Client: The target is a DUF86 domain-containing protein: MSRSTPELLSEALVHLELASSYAGVDDLDQLVIDAICMRLSAGIEVLARLDPNARSRLFGGNWQFMWGMRNRIAHGYLMVDSDIVQQTIETDLPDIVRAVKRELSGV

The starting nanobody is: QLQLVESGGGLVQAGGSLRLSCTASGSTADMGWFRQGPGKEREFVAYIYVSSGSTYYADSVKGRFTISRDNAKNTLYLQMNSLKSEDTAVYYCAAPQESRLNPNVWGKGTRVTVSS

Consultant: All structures and binding effects here are computed, not measured, and may be mistaken.

Client: Numbering sequentially along each chain, is the nanobody's tyrosine 49 to threonine something I'd regret ordering?

Consultant: Probably; predicted binding gets worse. Tyr49, in the CDR2 loop, rests against the target's Asn71 and His75. With the short, branched threonine, no reliable binding pose emerges, so the contacts can't tell us why. The starting design stays.

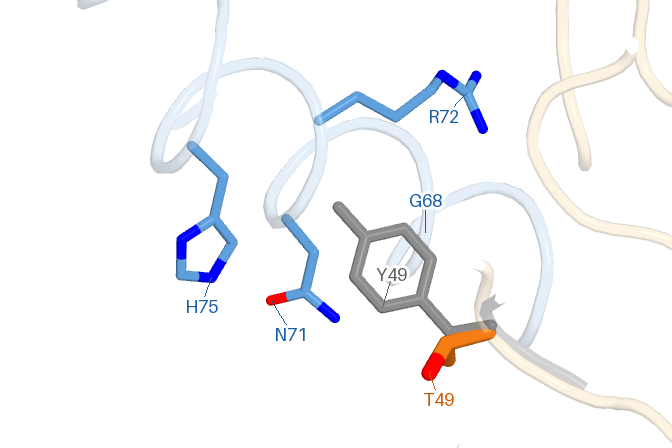
Tyrosine 49 to threonine, overlaid on the earlier pose, with the old side chain gray, the new one orange, and target Gly68, Asn71, Arg72 and His75 blue. Only one of the repeated predictions is pictured each time, with dashes for its possible hydrogen bonds; the description keeps to bonds found in a majority of the models.

Client: Does the leucine 101 to tyrosine variant still hold onto the target as well as before?

Consultant: No, it is predicted to hold on less well. Leu101, in the CDR3 loop, nestles among the target's Met69, Thr88, Asp92 and Ile96, and its backbone hydrogen-bonds to Asp92. The variant can't be placed with confidence. A long, rigid ring with a polar tip may not fit that partly greasy pocket between helices.

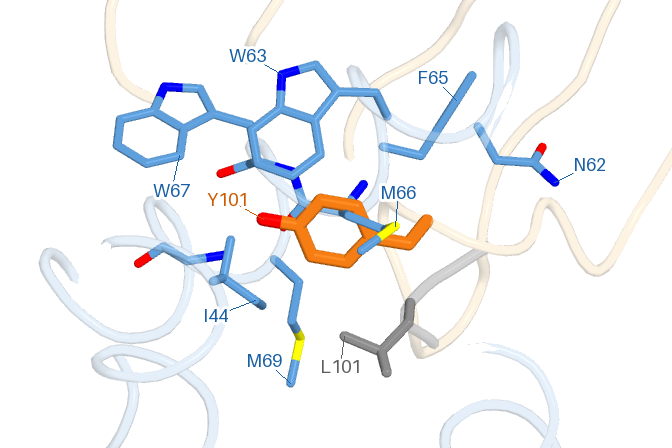
Leucine 101 to tyrosine, overlaid on the earlier pose, near target Ile44, Phe65, Met66 and Met69.

Client: Does serine 99 to glycine confer improved recognition of the target?

Consultant: Yes, predicted recognition improves greatly. Ser99 in CDR3 only grazes the target, whereas Gly99 makes a backbone hydrogen bond to its Thr88. Glycine's small size and flexibility probably let the loop settle closer. Binder Gln97 takes over from Glu98 against target Ile84, binder Arg100 leans on target Asp92, and binder Tyr49 leaves target His75. This is now the best design so far, and we build on it.

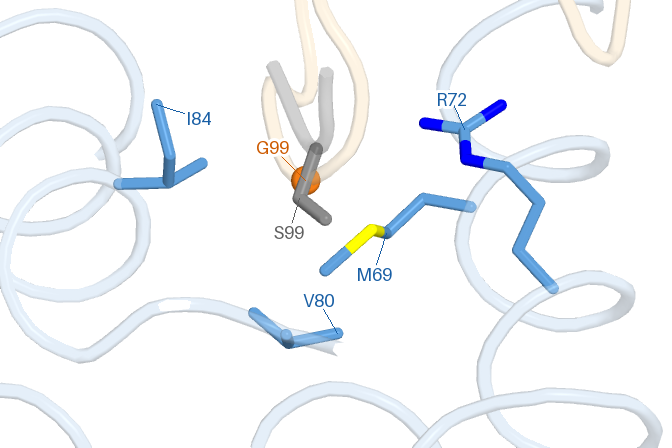
Serine 99 to glycine, with target Met69, Arg72, Val80 and Ile84.

Client: Would I regret ordering proline 103 to tyrosine?

Consultant: Probably; modelled binding gets far worse. Pro103, late in CDR3, lies against the ring of the target's Phe65, and the tyrosine design has no dependable pose. Proline may supply both a compact surface for that ring and a restraint on the loop's shape.

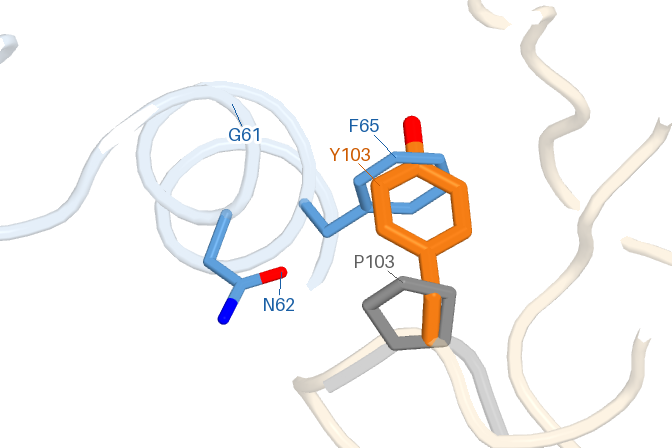
Proline 103 to tyrosine, overlaid on the earlier pose, with target Gly61, Asn62 and Phe65.

Client: With tyrosine 49 to aspartate, does the nanobody hold on as well as before?

Consultant: Yes, and even better, by prediction. In the Gly99 design, Tyr49 touches the target's Asn71 and Arg72. Asp49 has no lasting contact, and binder Arg100 loses its backbone hydrogen bond to Arg72, so the contacts don't explain the gain. A negative charge near the positive Arg72 may help. Asp49 joins Gly99 in the best design so far.

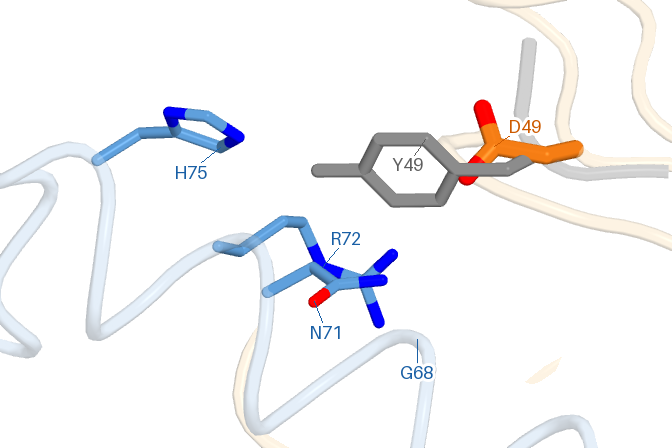
Tyrosine 49 to aspartate, with target Gly68, Asn71, Arg72 and His75.

Client: Does tyrosine 56 to histidine improve recognition?

Consultant: No; predicted recognition is essentially unaffected. This position, just past CDR2, sits against the target's Gln64 with either ring, which suggests tyrosine's extra size adds little. Tyr56 stays.

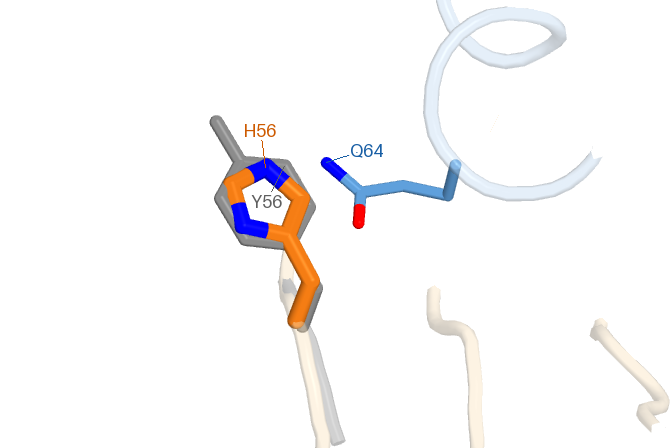
Tyrosine 56 to histidine, beside target Gln64.

Client: Is aspartate 30 to alanine a substitution I'd regret, binding-wise?

Consultant: Not really; computed binding is about the same. Asp30, in CDR1, touches the target's Phe65 and forms a salt bridge with its Arg72. Alanine keeps only the Phe65 contact, but binder Asp49 now pairs with Arg72, which may compensate. Binder Phe34 also reaches target Gly61, while Leu101 loses target Ile96. We keep Asp30.

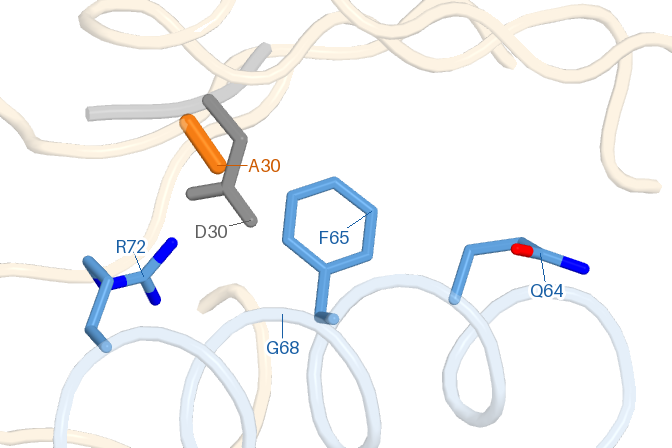
Aspartate 30 to alanine, with target Gln64, Phe65, Gly68 and Arg72.

Client: Does the glutamine 97 to leucine variant hold on as well as the best design so far?

Consultant: No, it is expected to hold on less well. Gln97 in CDR3 only brushes the target's Ile84 and Gln87, and leucine finds no consistent partner. Such faint contacts explain little, though a polar side chain may suit this spot better than a greasy one left unburied.

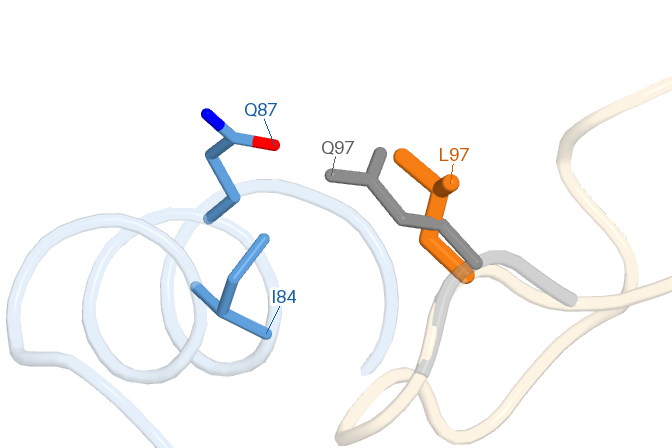
Glutamine 97 to leucine, with target Ile84 and Gln87.

Client: Does arginine 100 to serine give better recognition of the target?

Consultant: No, predicted recognition worsens. Arg100 stretches from CDR3 along the target's helical Ile84, Gln87, Thr88 and Asp92, hydrogen-bonding to Gln87 and forming a salt bridge with Asp92. Serine, short and uncharged, scarcely reaches Asp92. Binder Leu101 also trades target Ile96 for Met66, and binder Asn102 loses Asp92. A new salt bridge from binder Asp49 to target Arg72 apparently can't make up the difference.

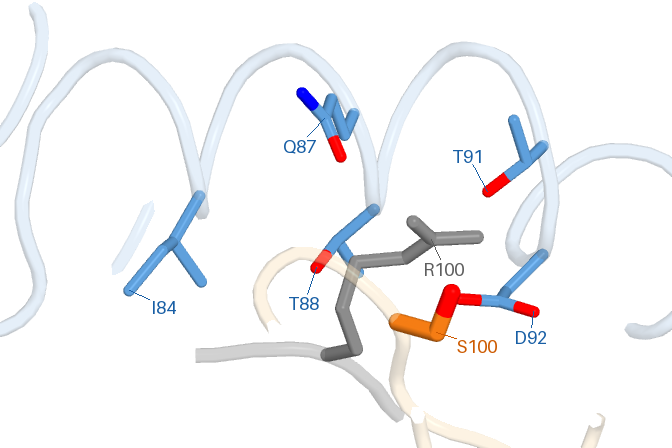
Arginine 100 to serine, with target Ile84, Gln87, Thr88, Thr91 and Asp92.

Client: Would ordering glycine 32 to isoleucine be cause for regret?

Consultant: Probably; predicted binding falls sharply. Gly32, on the strand after CDR1, lies just within reach of the target's Phe65. With isoleucine, no convincing complex forms. I infer that having no side chain here leaves room for Phe65, and isoleucine fills it.

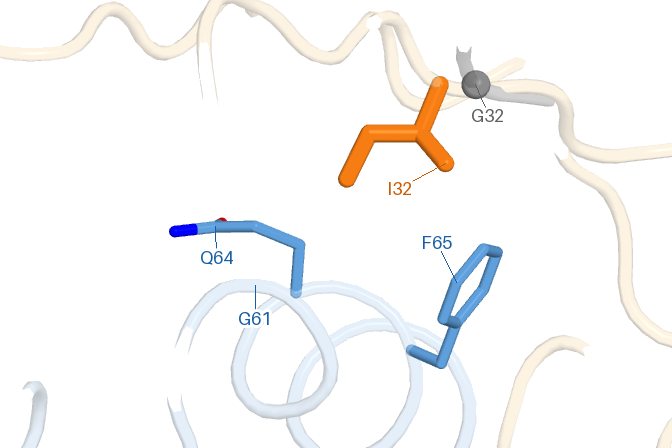
Glycine 32 to isoleucine, with target Gly61, Gln64 and Phe65.

Client: Does the leucine 101 to asparagine variant keep its hold?

Consultant: No, its modelled hold is weaker. Asparagine still touches the target's Met69, keeps the backbone bond to Asp92 and adds a hydrogen bond to Arg72, but no longer packs against Thr88, Asp92 or Ile96. The nanobody shifts, and despite some new contacts, hydrogen bonds from its Gly99 to target Thr88 and its Arg100 to target Gln87 disappear. Together with the tyrosine design, this suggests the pocket prefers a nonpolar side chain of about leucine's size.

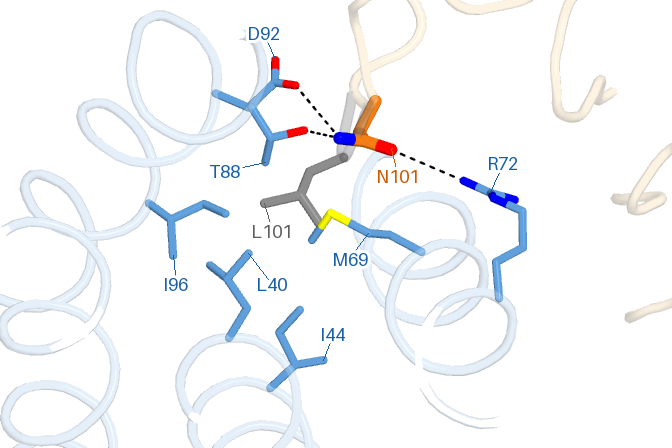
Leucine 101 to asparagine, with target Leu40, Met69, Arg72, Thr88, Asp92 and Ile96.

Client: Does proline 96 to tyrosine confer improved recognition?

Consultant: No, computed recognition worsens. Pro96, early in CDR3, meets the target's Phe65. Tyrosine does too, and adds hydrogen bonds to the backbone of Phe65 and Met69. Binder Glu98 gains contact with target Arg72, while Arg100 loses its packing against target Asp92. The contacts don't clearly explain the decline; accommodating the large ring may cost more than the new bonds return.

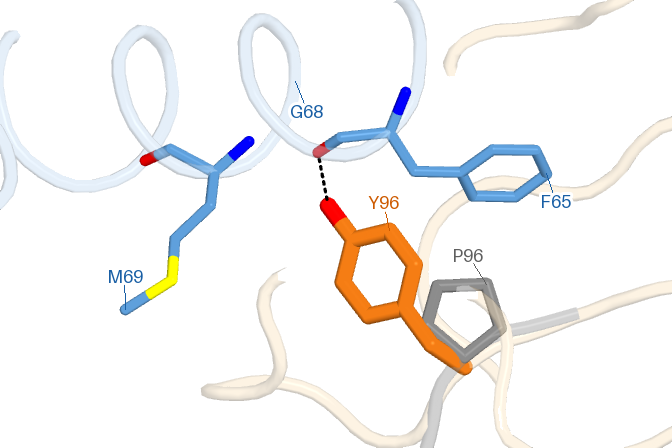
Proline 96 to tyrosine, with target Phe65, Gly68 and Met69.

Client: Is glycine 32 to tryptophan something I'd regret ordering?

Consultant: Probably; binding is predicted to be much worse. Glycine's light touch on the target's Phe65 gives way to a design with no trustworthy pose. As with isoleucine, crowding is the likely cause: a position can make almost no contact and still matter for the space it leaves.

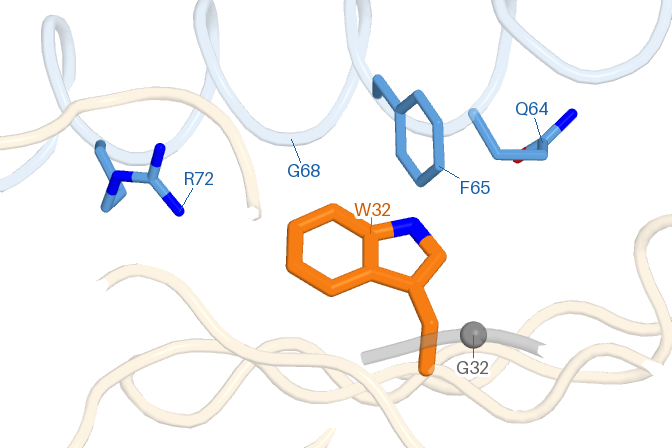
Glycine 32 to tryptophan, with target Gln64, Phe65, Gly68 and Arg72.

Client: Does the tyrosine 56 to threonine variant still hold on as well?

Consultant: Yes, about as well, in the prediction. Threonine preserves the contact with the target's Gln64 and adds a hydrogen bond to it, perhaps merely replacing one to water. A ring seems unnecessary here, but with nothing gained, Tyr56 remains.

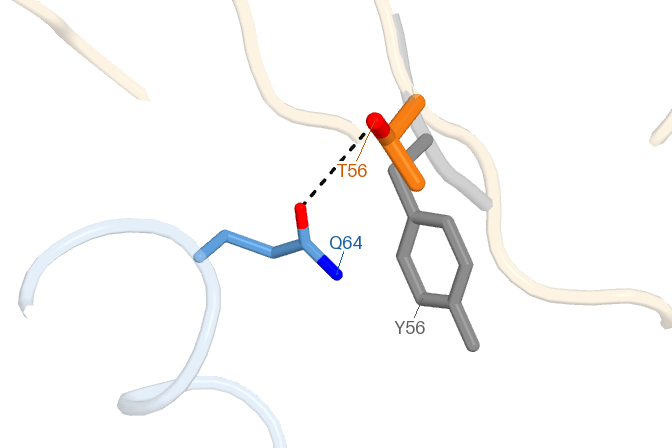
Tyrosine 56 to threonine, beside target Gln64.

Client: Does glycine 99 to alanine improve recognition of the target?

Consultant: No, predicted recognition worsens greatly. The backbone hydrogen bond to the target's Thr88 is lost, and alanine only skims Met69, Tyr77 and Thr88, though binder Phe34 gains target Gly61. Since serine also trails glycine badly, the loop probably needs a close approach or backbone angle that even a methyl group hinders.

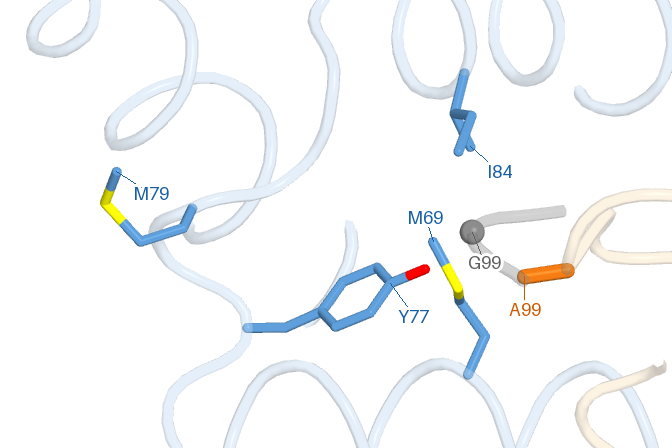
Glycine 99 to alanine, with target Met69, Tyr77, Met79 and Ile84.

Client: Binding-wise, would I regret arginine 100 to leucine?

Consultant: Probably; expected binding gets worse. Leucine lies against the target's Met69 and Ile84, and its backbone bonds to Thr88 and Asp92. But arginine's salt bridge to Asp92 and hydrogen bond to Gln87 are gone, as is binder Gly99's bond to Thr88. Contacts gained elsewhere, including binder Asp49 with target Arg72, don't rescue it. With serine also behind, arginine's combination of reach and charge seems to matter.

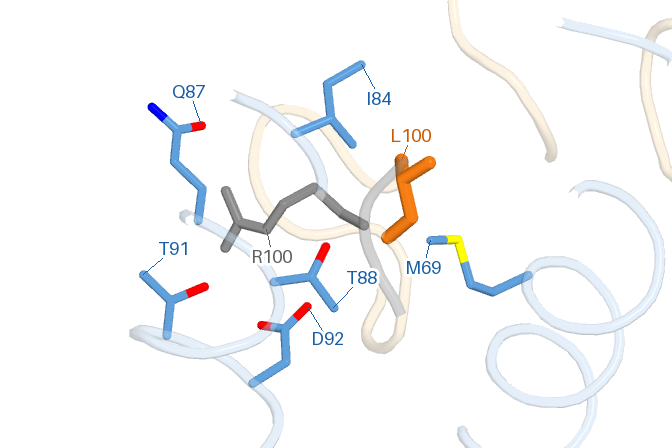
Arginine 100 to leucine, with target Met69, Ile84, Gln87, Thr88 and Asp92.

Client: Does the proline 96 to alanine variant hold onto the target as well as before?

Consultant: Yes, and it is predicted to hold even better, so Ala96 is kept. Like proline, alanine touches the target's Phe65. Binder Asp49 and Glu98 both gain salt bridges to target Arg72, and Leu101 reaches target Leu40, while Arg100 loses packing against target Asp92 but retains the salt bridge. Alanine may ease proline's backbone constraint without tyrosine's bulk, letting CDR3 seat better.

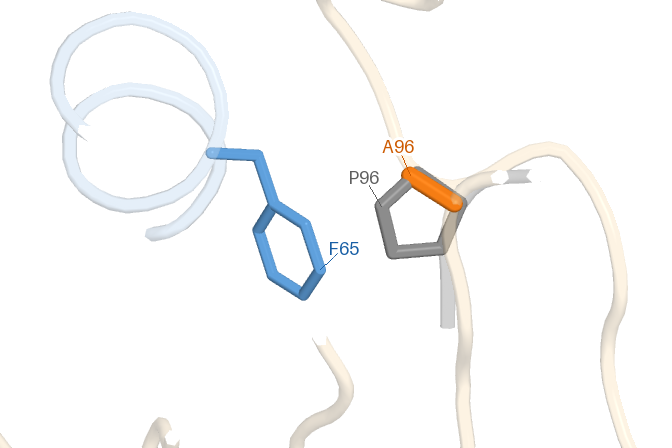
Proline 96 to alanine, beside target Phe65.

Client: Which design is best overall?

Consultant: The one combining tyrosine 49 to aspartate, proline 96 to alanine and serine 99 to glycine. It has a confidently modelled interface and is predicted to bind far better than the starting design.

Its sequence is: QLQLVESGGGLVQAGGSLRLSCTASGSTADMGWFRQGPGKEREFVAYIDVSSGSTYYADSVKGRFTISRDNAKNTLYLQMNSLKSEDTAVYYCAAAQEGRLNPNVWGKGTRVTVSS

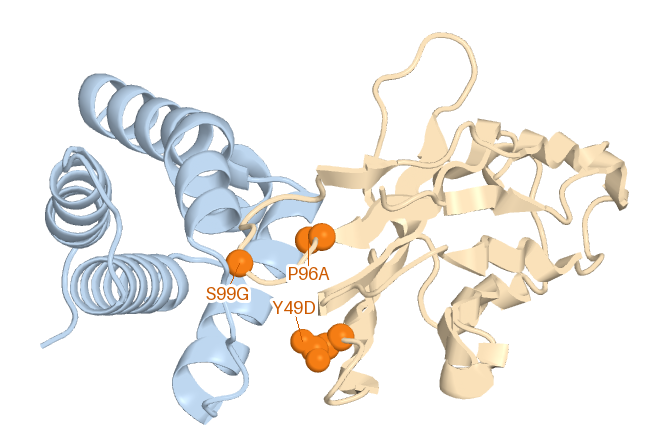
The whole final complex, with the target pale blue, the nanobody pale orange and the side chains that differ from the start as orange spheres.

Client: So what does this target want from a binder?

Consultant: The predictions favor a close-fitting CDR3: glycine at 99 for a backbone bond to target Thr88, arginine at 100 to reach target Gln87 and Asp92, and leucine at 101 in the pocket lined by target Leu40, Met66, Met69 and Ile96.

They also favor an uncrowded cradle for target Phe65, made of the binder's aromatic Phe34 and Tyr47 and compact Ala96 and Pro103, with Gly32 leaving room. Target Arg72 is met by the binder's acidic Asp30, Asp49 and Glu98, although the charge at 30 looks dispensable with Asp49 present. Binder position 56 tolerates histidine or threonine.

In the binder, the predictions argue against bulky side chains at 32, 96 and 103, even small ones at 99, serine or leucine at 100, tyrosine or asparagine at 101, threonine at 49 and leucine at 97.